The chemical problem at this site on the ribonuclease VapC from Corynebacterium is a mixed surface: a helical stretch where aromatic and aliphatic side chains sit among amides, a hydroxyl and charges. A binder has to cover the greasy patches while leaving their polar neighbours with partners or with water. The structures and binding effects described here all come from computation, and none has been measured.

The target sequence is: MIILDTNVVSELCRKAPHENVRRWAATTDPKQCITSITVGEIVRGVRSLPSGARRNEIQHVVFWQLSNFEQRNGVLAFDTDAAWAFGEIVVERKRMGRPIHDADAMIAAICRAHDAPLATRNLKDFEGTGVEVIDPWEDA

The starting binder, a nanobody, is: QVQLVESGGGLVQPGRSLRLSCAASGYDISGKILAWYRQAPGKQRELVASINNDGRTLYADSVKGRFTISRDNGKNTVYLQMNSLKPEDTAVYYCNVFMSDYWGQGTQVTVSS

The two are predicted to dock like this:
């Protein structure tokens, strides 16, 4: 299992995704999952766009992709196991003098609850969380 | 109060066509993204086709070129034209307002000799 961060899902929804990201997603063998946190961030982003034909097009592509994850049971919840990990991650990052944003901490917590690596562009945001990170922009 | 009702399913031979309808009541589909899903016995439900309010469409690879989704906002209805049907298309077909809890009860499509 590999969990995709919001920036990876957003890239894959673009008309012309970065070739490395598209190839990585197409050739990666482990099941690809997202978190309910990512669903919320994507929906918020789409709903915040100005109304019009462009938003409608973006919403259509994005919701198609989110539905594909949901149909294969690939949307992971923030449950009690994740909640235990979340508390640990937040305190540990604060102790290190490197506080983590709640959304990133929740995503990291879900990754820990599933013993799964995270695919993300923002590797530094997840340092010290105990989560293995993969950068699809750099892997061929 | 919101109700989606699928119709037009049946038993057909391979290579034949069917047209599914989904009539909505208690909910205005204008401005919404409408979708058709299908679920074969023992399988996960899969997204088949969707249409936005601009009339743009998306299709699963397994049905591209054979299925056509359309909408009539005046009748508050969405359609699925299914041509060149194959046994693999056998499933219960559901309509849905995208990313919502509004689902129909489904209509059975069986493609068999």
């Amino acid at each position: 299992m590999i969990i995709l961060d919001t920036n990876v899902v957003s890239e894959l929804c673009r008309k012309a995704p970065h070739e490395n990201v598209r190839r990585w997603a197409a050739t990666t063998d482990p099941k690809q999952c997202i978190t309910s946190i990512t669903v919320g961030e994507i929906v918020r982003g789409v709903r915040s766009l100005p109304s019009g034909a462009r938003r409608n097009e973006i919403q259509h592509v994005v919701f198609w992709q989110l539905s594909n994850f949901e149909q294969r049971n690939g949307v992971l919840a923030f449950d009690t196991d994740a909640a235990w990990a979340f508390g640990e991650i937040v305190v540990e990052r604060k102790r290190m003098g490197r506080p983590i944003h709640d959304a990133d901490a929740m995503i990291a917590a879900i990754c820990r609850a599933h013993d799964a690596p995270l695919a993300t562009r923002n590797l530094k945001d997840f340092e010290g969380t105990g989560v293995e990170v993969i950068d699809p922009w750099e892997d061929a | 109060q919101v109700q989606l009702v699928e119709s037009g399913g049946g038993l057909v031979q391979p290579g034949r066509s069917l047209r599914l309808s989904c009539a909505a009541s208690g909910y205005d589909i204008s401005g919404k993204i409408l979708a058709w899903y299908r679920q074969a016995p023992g399988k996960q439900r899969e997204l088949v086709a969707s249409i936005n309010n601009d009339g743009r469409t998306l299709y699963a690879d397994s049905v591209k070129g054979r299925f056509t989704i359309s909408r009539d906002n005046g009748k508050n209805t969405v359609y699925l034209q299914m041509n060149s049907l194959k046994p693999e298309d056998t499933a219960v077909y559901y309509c849905n307002v995208f990313m919502s809890d509004y689902w129909g009860q489904g209509t059975q499509v069986t493609v068999s000799s």

Residues are numbered sequentially along each chain, not by an antibody scheme. In the starting model, the binder's CDR2 gathers around target H60 and W64 and reaches N56 and E57. Binder I33 in CDR1 touches target Q59 and H60, while CDR3 covers F63. The nanobody's framework also takes part, meeting target W64, S67, Q71 and R72. Each variant is compared with its parent, the best design up to that point.

The swap S50Q in CDR2 is predicted to diminish binding sharply. In the parent, binder S50 hydrogen-bonds to target H60 and lies against both H60 and W64. With glutamine there, the model finds no reliable placement for the binder. Glutamine can also form hydrogen bonds, but its polar group sits farther from the backbone and probably overshoots a partner this close.

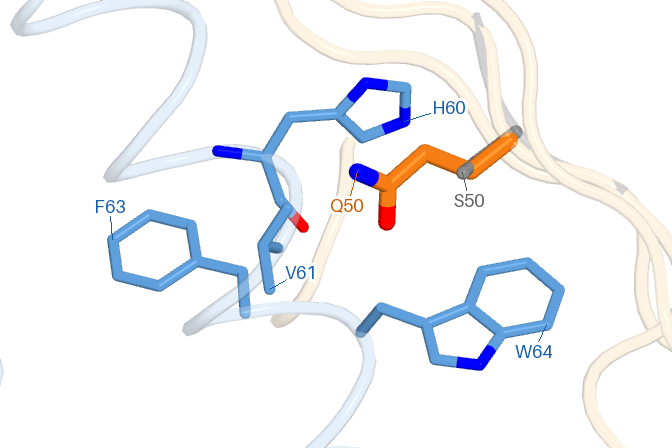
S50Q, laid onto the parent's pose beside target H60, V61, F63 and W64, with the old side chain gray, the new one orange and target residues blue. These views use one predicted model apiece and draw its polar contacts as dashes; the text counts only contacts that most of the models share.

With S50A, predicted binding also diminishes greatly, and the docking becomes uncertain. Alanine should fit wherever serine does, so crowding is an unlikely cause. What it lacks is the hydroxyl, which suggests that the hydrogen bond to target H60 matters in its own right.

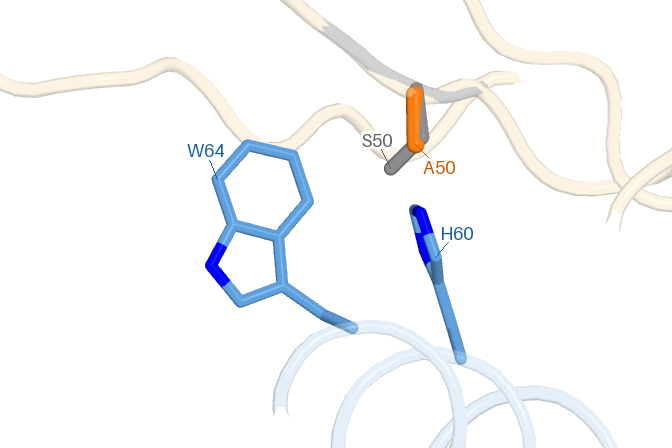
S50A near target H60 and W64, laid onto the parent's pose.

Making N52S and N53R together in CDR2 is predicted to diminish binding steeply. The parent's N52 rests on target H60, and its N53 hydrogen-bonds to target N56; the variant has no dependable pose. A shorter residue at 52 may cover less of the histidine, and a long cation at 53 may be a poor substitute for an amide, but their effects cannot be separated.

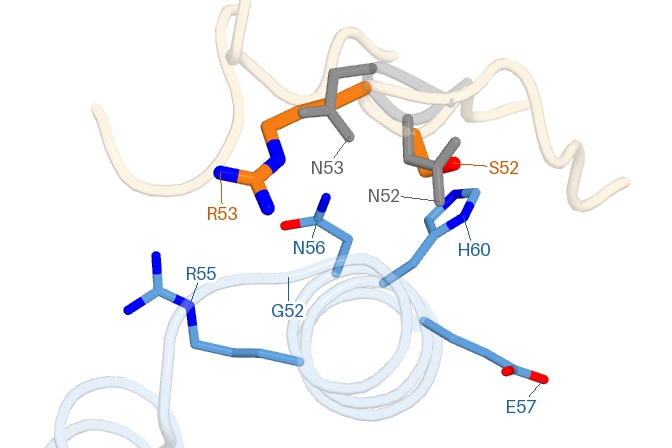
N52S and N53R, laid onto the parent's pose near target G52, R55, N56, E57 and H60.

The CDR2 pair N52H and T57N is predicted to diminish binding by a wide margin. Binder N52 sits against target H60, which T57 only grazes, and after the swaps the complex cannot be modelled with confidence. A ring at 52 could crowd the histidine, though losing the branched threonine could equally disturb the loop.

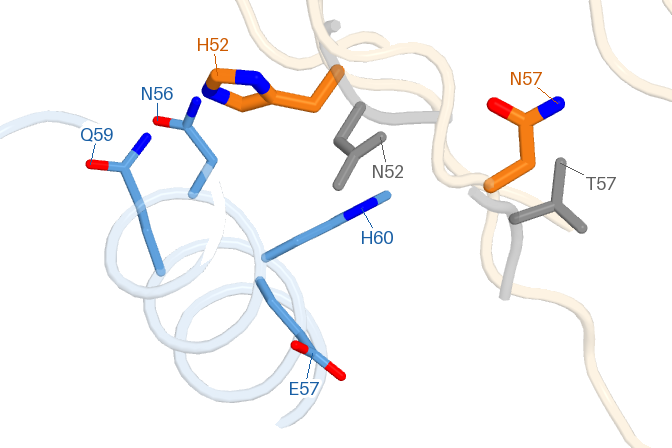
N52H and T57N with target N56, E57, Q59 and H60.

D54S, also in CDR2, is predicted to diminish binding heavily. Binder D54 has no consistent contact with the target in this parent, yet the serine variant has no settled pose. The contacts do not explain this. Aspartate often stabilizes tight turns, so a role in shaping the loop is one possibility.

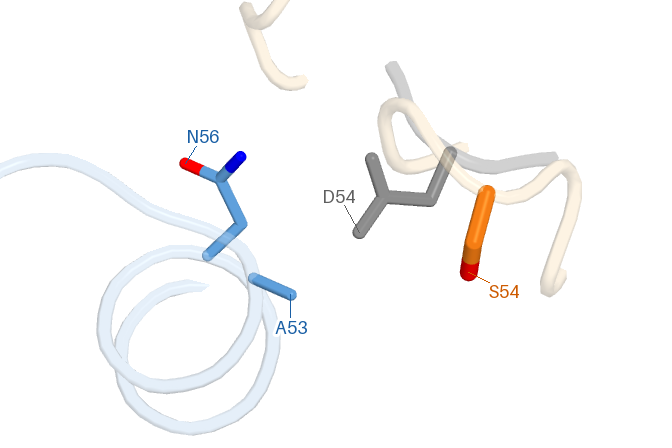
D54S with target A53 and N56.

For S50F, the prediction is greatly diminished binding. Phenylalanine might seem a natural neighbour for target H60 and W64, but it removes the serine's hydrogen bond and adds a large ring, and no convincing pose results. Taken with glutamine and alanine, it suggests that binder position 50 needs both small size and a polar tip.

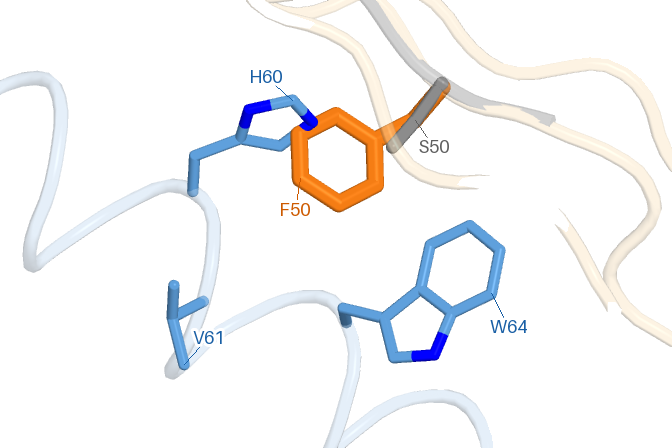
S50F, laid onto the parent's pose beside target H60, V61 and W64.

D54T is predicted to diminish binding severely. Where the aspartate has no steady partner, threonine just brushes target E57. The larger changes are distant: binder Y37 loses its hydrogen bond to target S67 and its contact with Q71, and binder Q44 leaves target R72. A change in this loop apparently shifts how the whole nanobody sits.

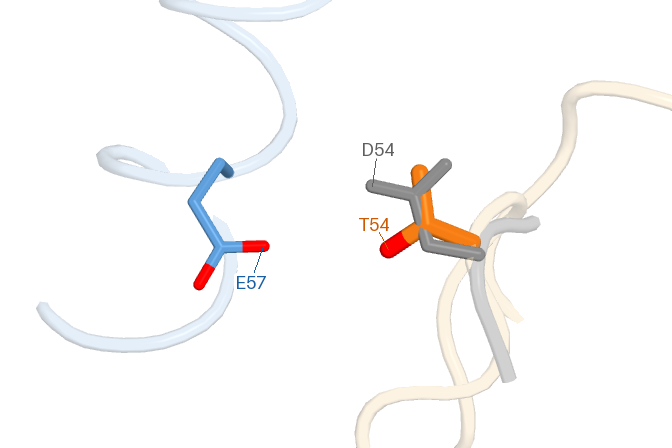
D54T near target E57, with the parent laid onto the variant's pose.

Combining I51W with L58F in CDR2 is predicted to diminish binding drastically. Binder I51 has only a glancing contact with target H60, whereas L58 lies on H60 and W64. The variant's placement is unresolved. Tryptophan could disrupt the nanobody's own packing and phenylalanine could crowd the interface; either might be responsible.

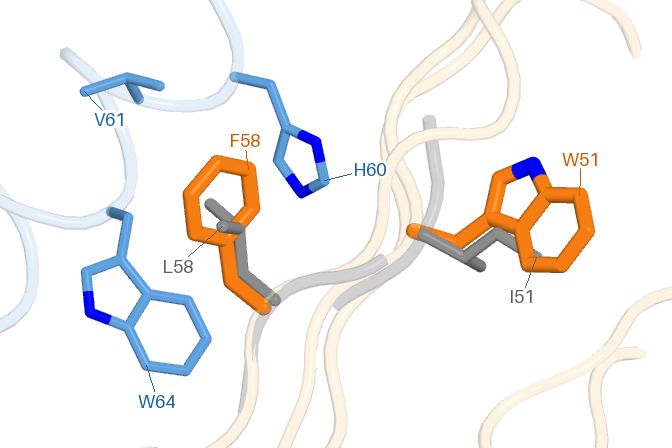
I51W and L58F, laid onto the parent's pose near target H60, V61 and W64.

S50Q paired with N52L brings a large predicted diminution of binding. Both original binder residues contact target H60, and the variant yields no trustworthy pose. Since S50Q has a similar effect alone, this says little about leucine at 52 beyond its failure to compensate.

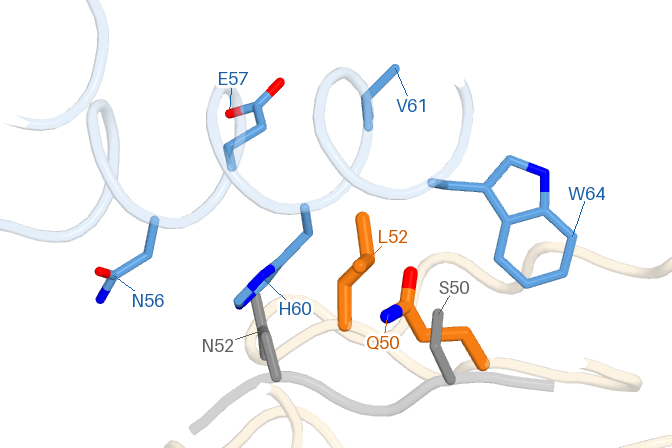
S50Q and N52L with target N56, E57, H60, V61 and W64.

On its own, L58Q is predicted to diminish binding substantially. The binder's leucine offers a hydrocarbon surface to the rings of target H60 and W64, and with glutamine the binding mode is unclear. Burying an amide there would plausibly cost its hydration without providing a good partner in return.

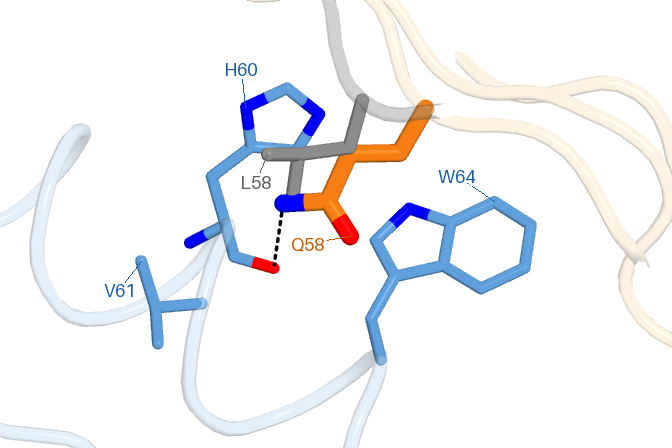
L58Q with target H60, V61 and W64.

In CDR3, F98L is predicted to boost binding, and this variant becomes the parent. Binder F98 touches target F63, W64 and S67, while leucine keeps only F63. Elsewhere, binder I33 gains contact with F63, and binder D54 now lies against target N56 and hydrogen-bonds to it, as binder N53 loses its own bond to that residue. The smaller side chain may let the nanobody settle more comfortably on the helix, so a residue that touches less can still serve the interface better.

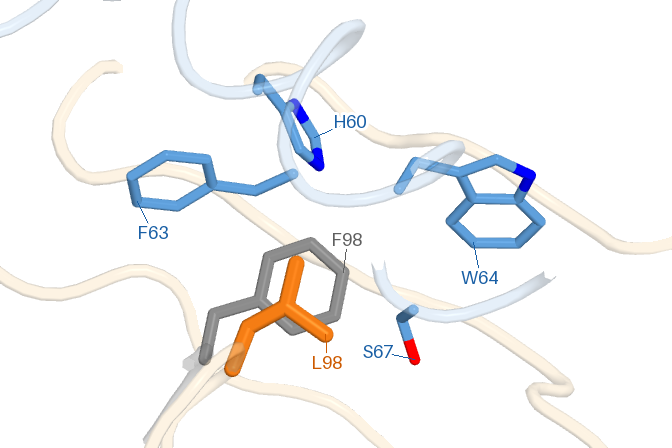
F98L with target H60, F63, W64 and S67.

In the F98L background, D54S is again predicted to diminish binding sharply, with no firm pose. This time there is a visible interaction to lose, since binder D54 bonds to and rests on target N56. Serine may be too short to replace it. However, the same swap is costly without that contact, so the bond is probably only part of the aspartate's role.

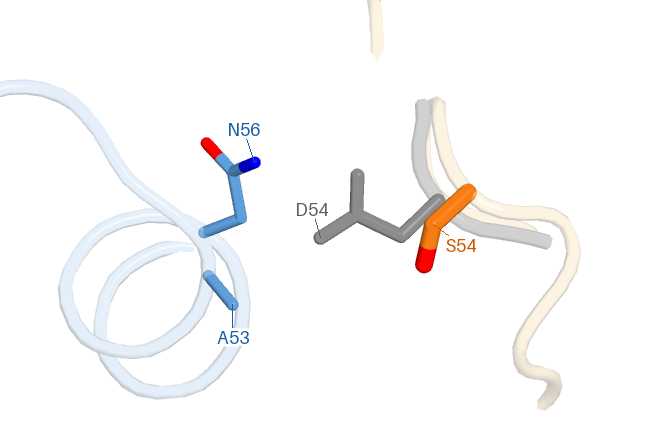
D54S near target A53 and N56, laid onto the parent's pose.

Predicted binding diminishes greatly with L58Y. In the current parent, binder L58 nestles among target H60, V61 and W64, and the tyrosine variant cannot be placed reliably. A long, rigid ring with a hydroxyl seems poorly matched to a space that a branched aliphatic side chain fills.

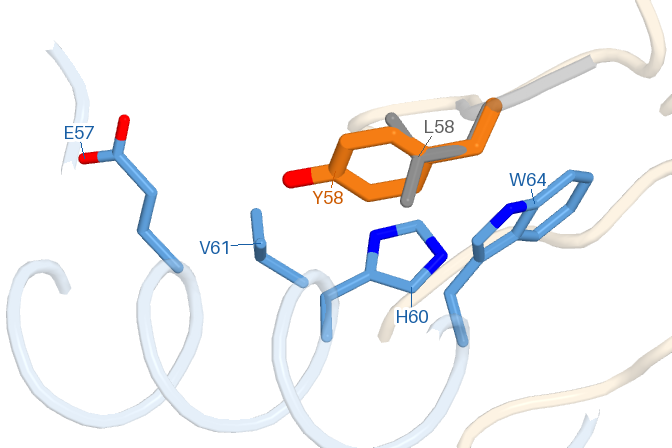
L58Y, laid onto the parent's pose near target E57, H60, V61 and W64.

L58V is predicted to diminish binding by a large amount too. Valine still touches target H60 and W64 but no longer reaches V61, and binder D54 stops packing against target N56. Being hydrophobic appears insufficient: across the swaps at 58, the likeliest reading is that leucine's length and shape count as much as its greasiness.

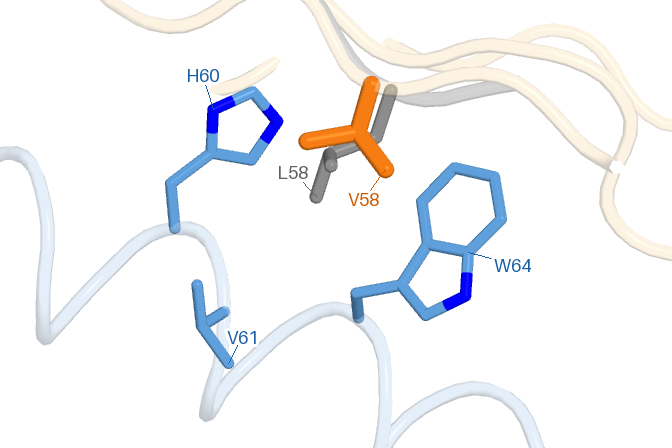
L58V with target H60, V61 and W64.

The CDR2 swap N53Q is predicted to boost binding and is carried forward. The parent's N53 only skims target N56, whereas glutamine both lies against it and hydrogen-bonds to it. One extra methylene seems to bring the same amide chemistry within reach. The gain comes despite binder I33 losing its contact with target F63.

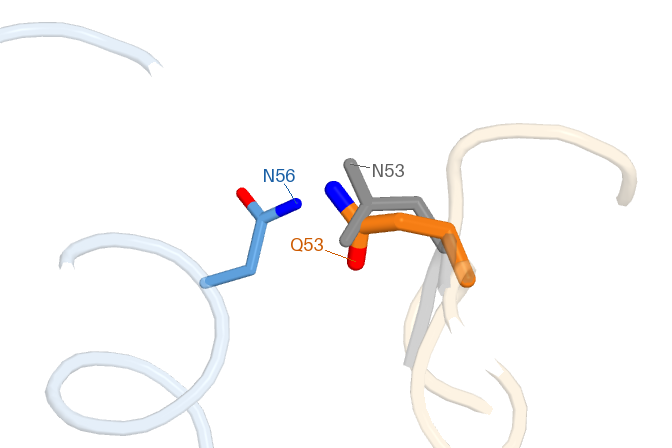
N53Q with target N56.

R56N in the binder's CDR2 is predicted to leave binding essentially unchanged, so the parent stays. The arginine forms a salt bridge with target E57; the asparagine gives that up and only lightly touches target H60. The bridge probably contributes little overall, as is common for ion pairs that must compete with water.

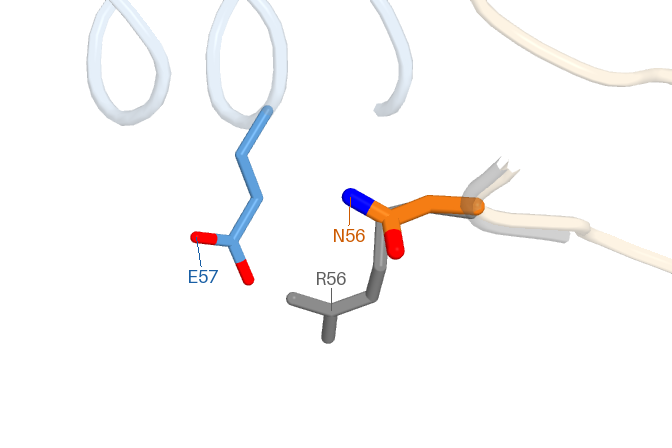
R56N with target E57.

Together, G31D in CDR1 and L98I in CDR3 are predicted to boost binding, and both are kept. Neither glycine nor aspartate at binder position 31 contacts the target steadily. Isoleucine at 98 retains target F63 and adds S67, while framework residue W103 of the binder gains contact with target Q71. These changes point toward isoleucine's branching as a better fit, but neither swap is tested alone, and an indirect effect of D31 remains possible.

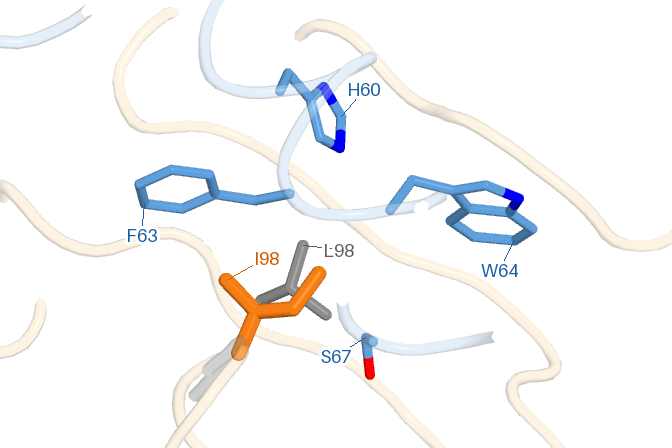
L98I with target H60, F63, W64 and S67.

This variant is the best design overall. It differs from the start by G31D, N53Q and F98I, is predicted to bind far better, and has a confidently modelled interface.

Its sequence is: QVQLVESGGGLVQPGRSLRLSCAASGYDISDKILAWYRQAPGKQRELVASINQDGRTLYADSVKGRFTISRDNGKNTVYLQMNSLKPEDTAVYYCNVIMSDYWGQGTQVTVSS

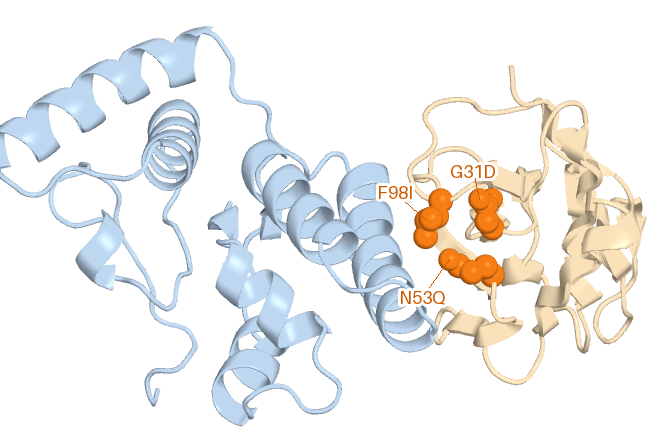
The whole final complex, with the target pale blue, the binder pale orange and the side chains that differ from the start as orange spheres.

The predictions favor a closely fitted CDR2 around target H60, V61 and W64. That means a small hydrogen-bonding serine at binder position 50 and leucine at 58. Binder N52 is best retained, though it is only ever changed alongside another residue. At target N56, the models favor glutamine at binder position 53 and aspartate at 54, both hydrogen-bonding to it. Over target F63, they prefer a medium-sized aliphatic residue at binder position 98 to phenylalanine, with M99 alongside covering target F63, L66 and S67.

The rest of the modelled interface is not probed by swaps. Binder I33 meets target Q59 and H60, L47 lies on W64 and N68, and W103 touches Q71. Binder Y37, R45 and Q44 hydrogen-bond to target S67, Q71 and the backbone of R72, respectively. Binder D101 sits near target E70, a pairing of like charges whose cost is unknown.

The predictions argue against enlarging binder position 50 or removing its hydroxyl, against polar, aromatic or shorter residues at 58, and against serine or threonine at 54. The salt bridge to target E57 appears optional. What this site seems to reward is modest side chains of the right length, with hydrocarbon on the greasy patches and hydrogen bonds to target H60 and N56.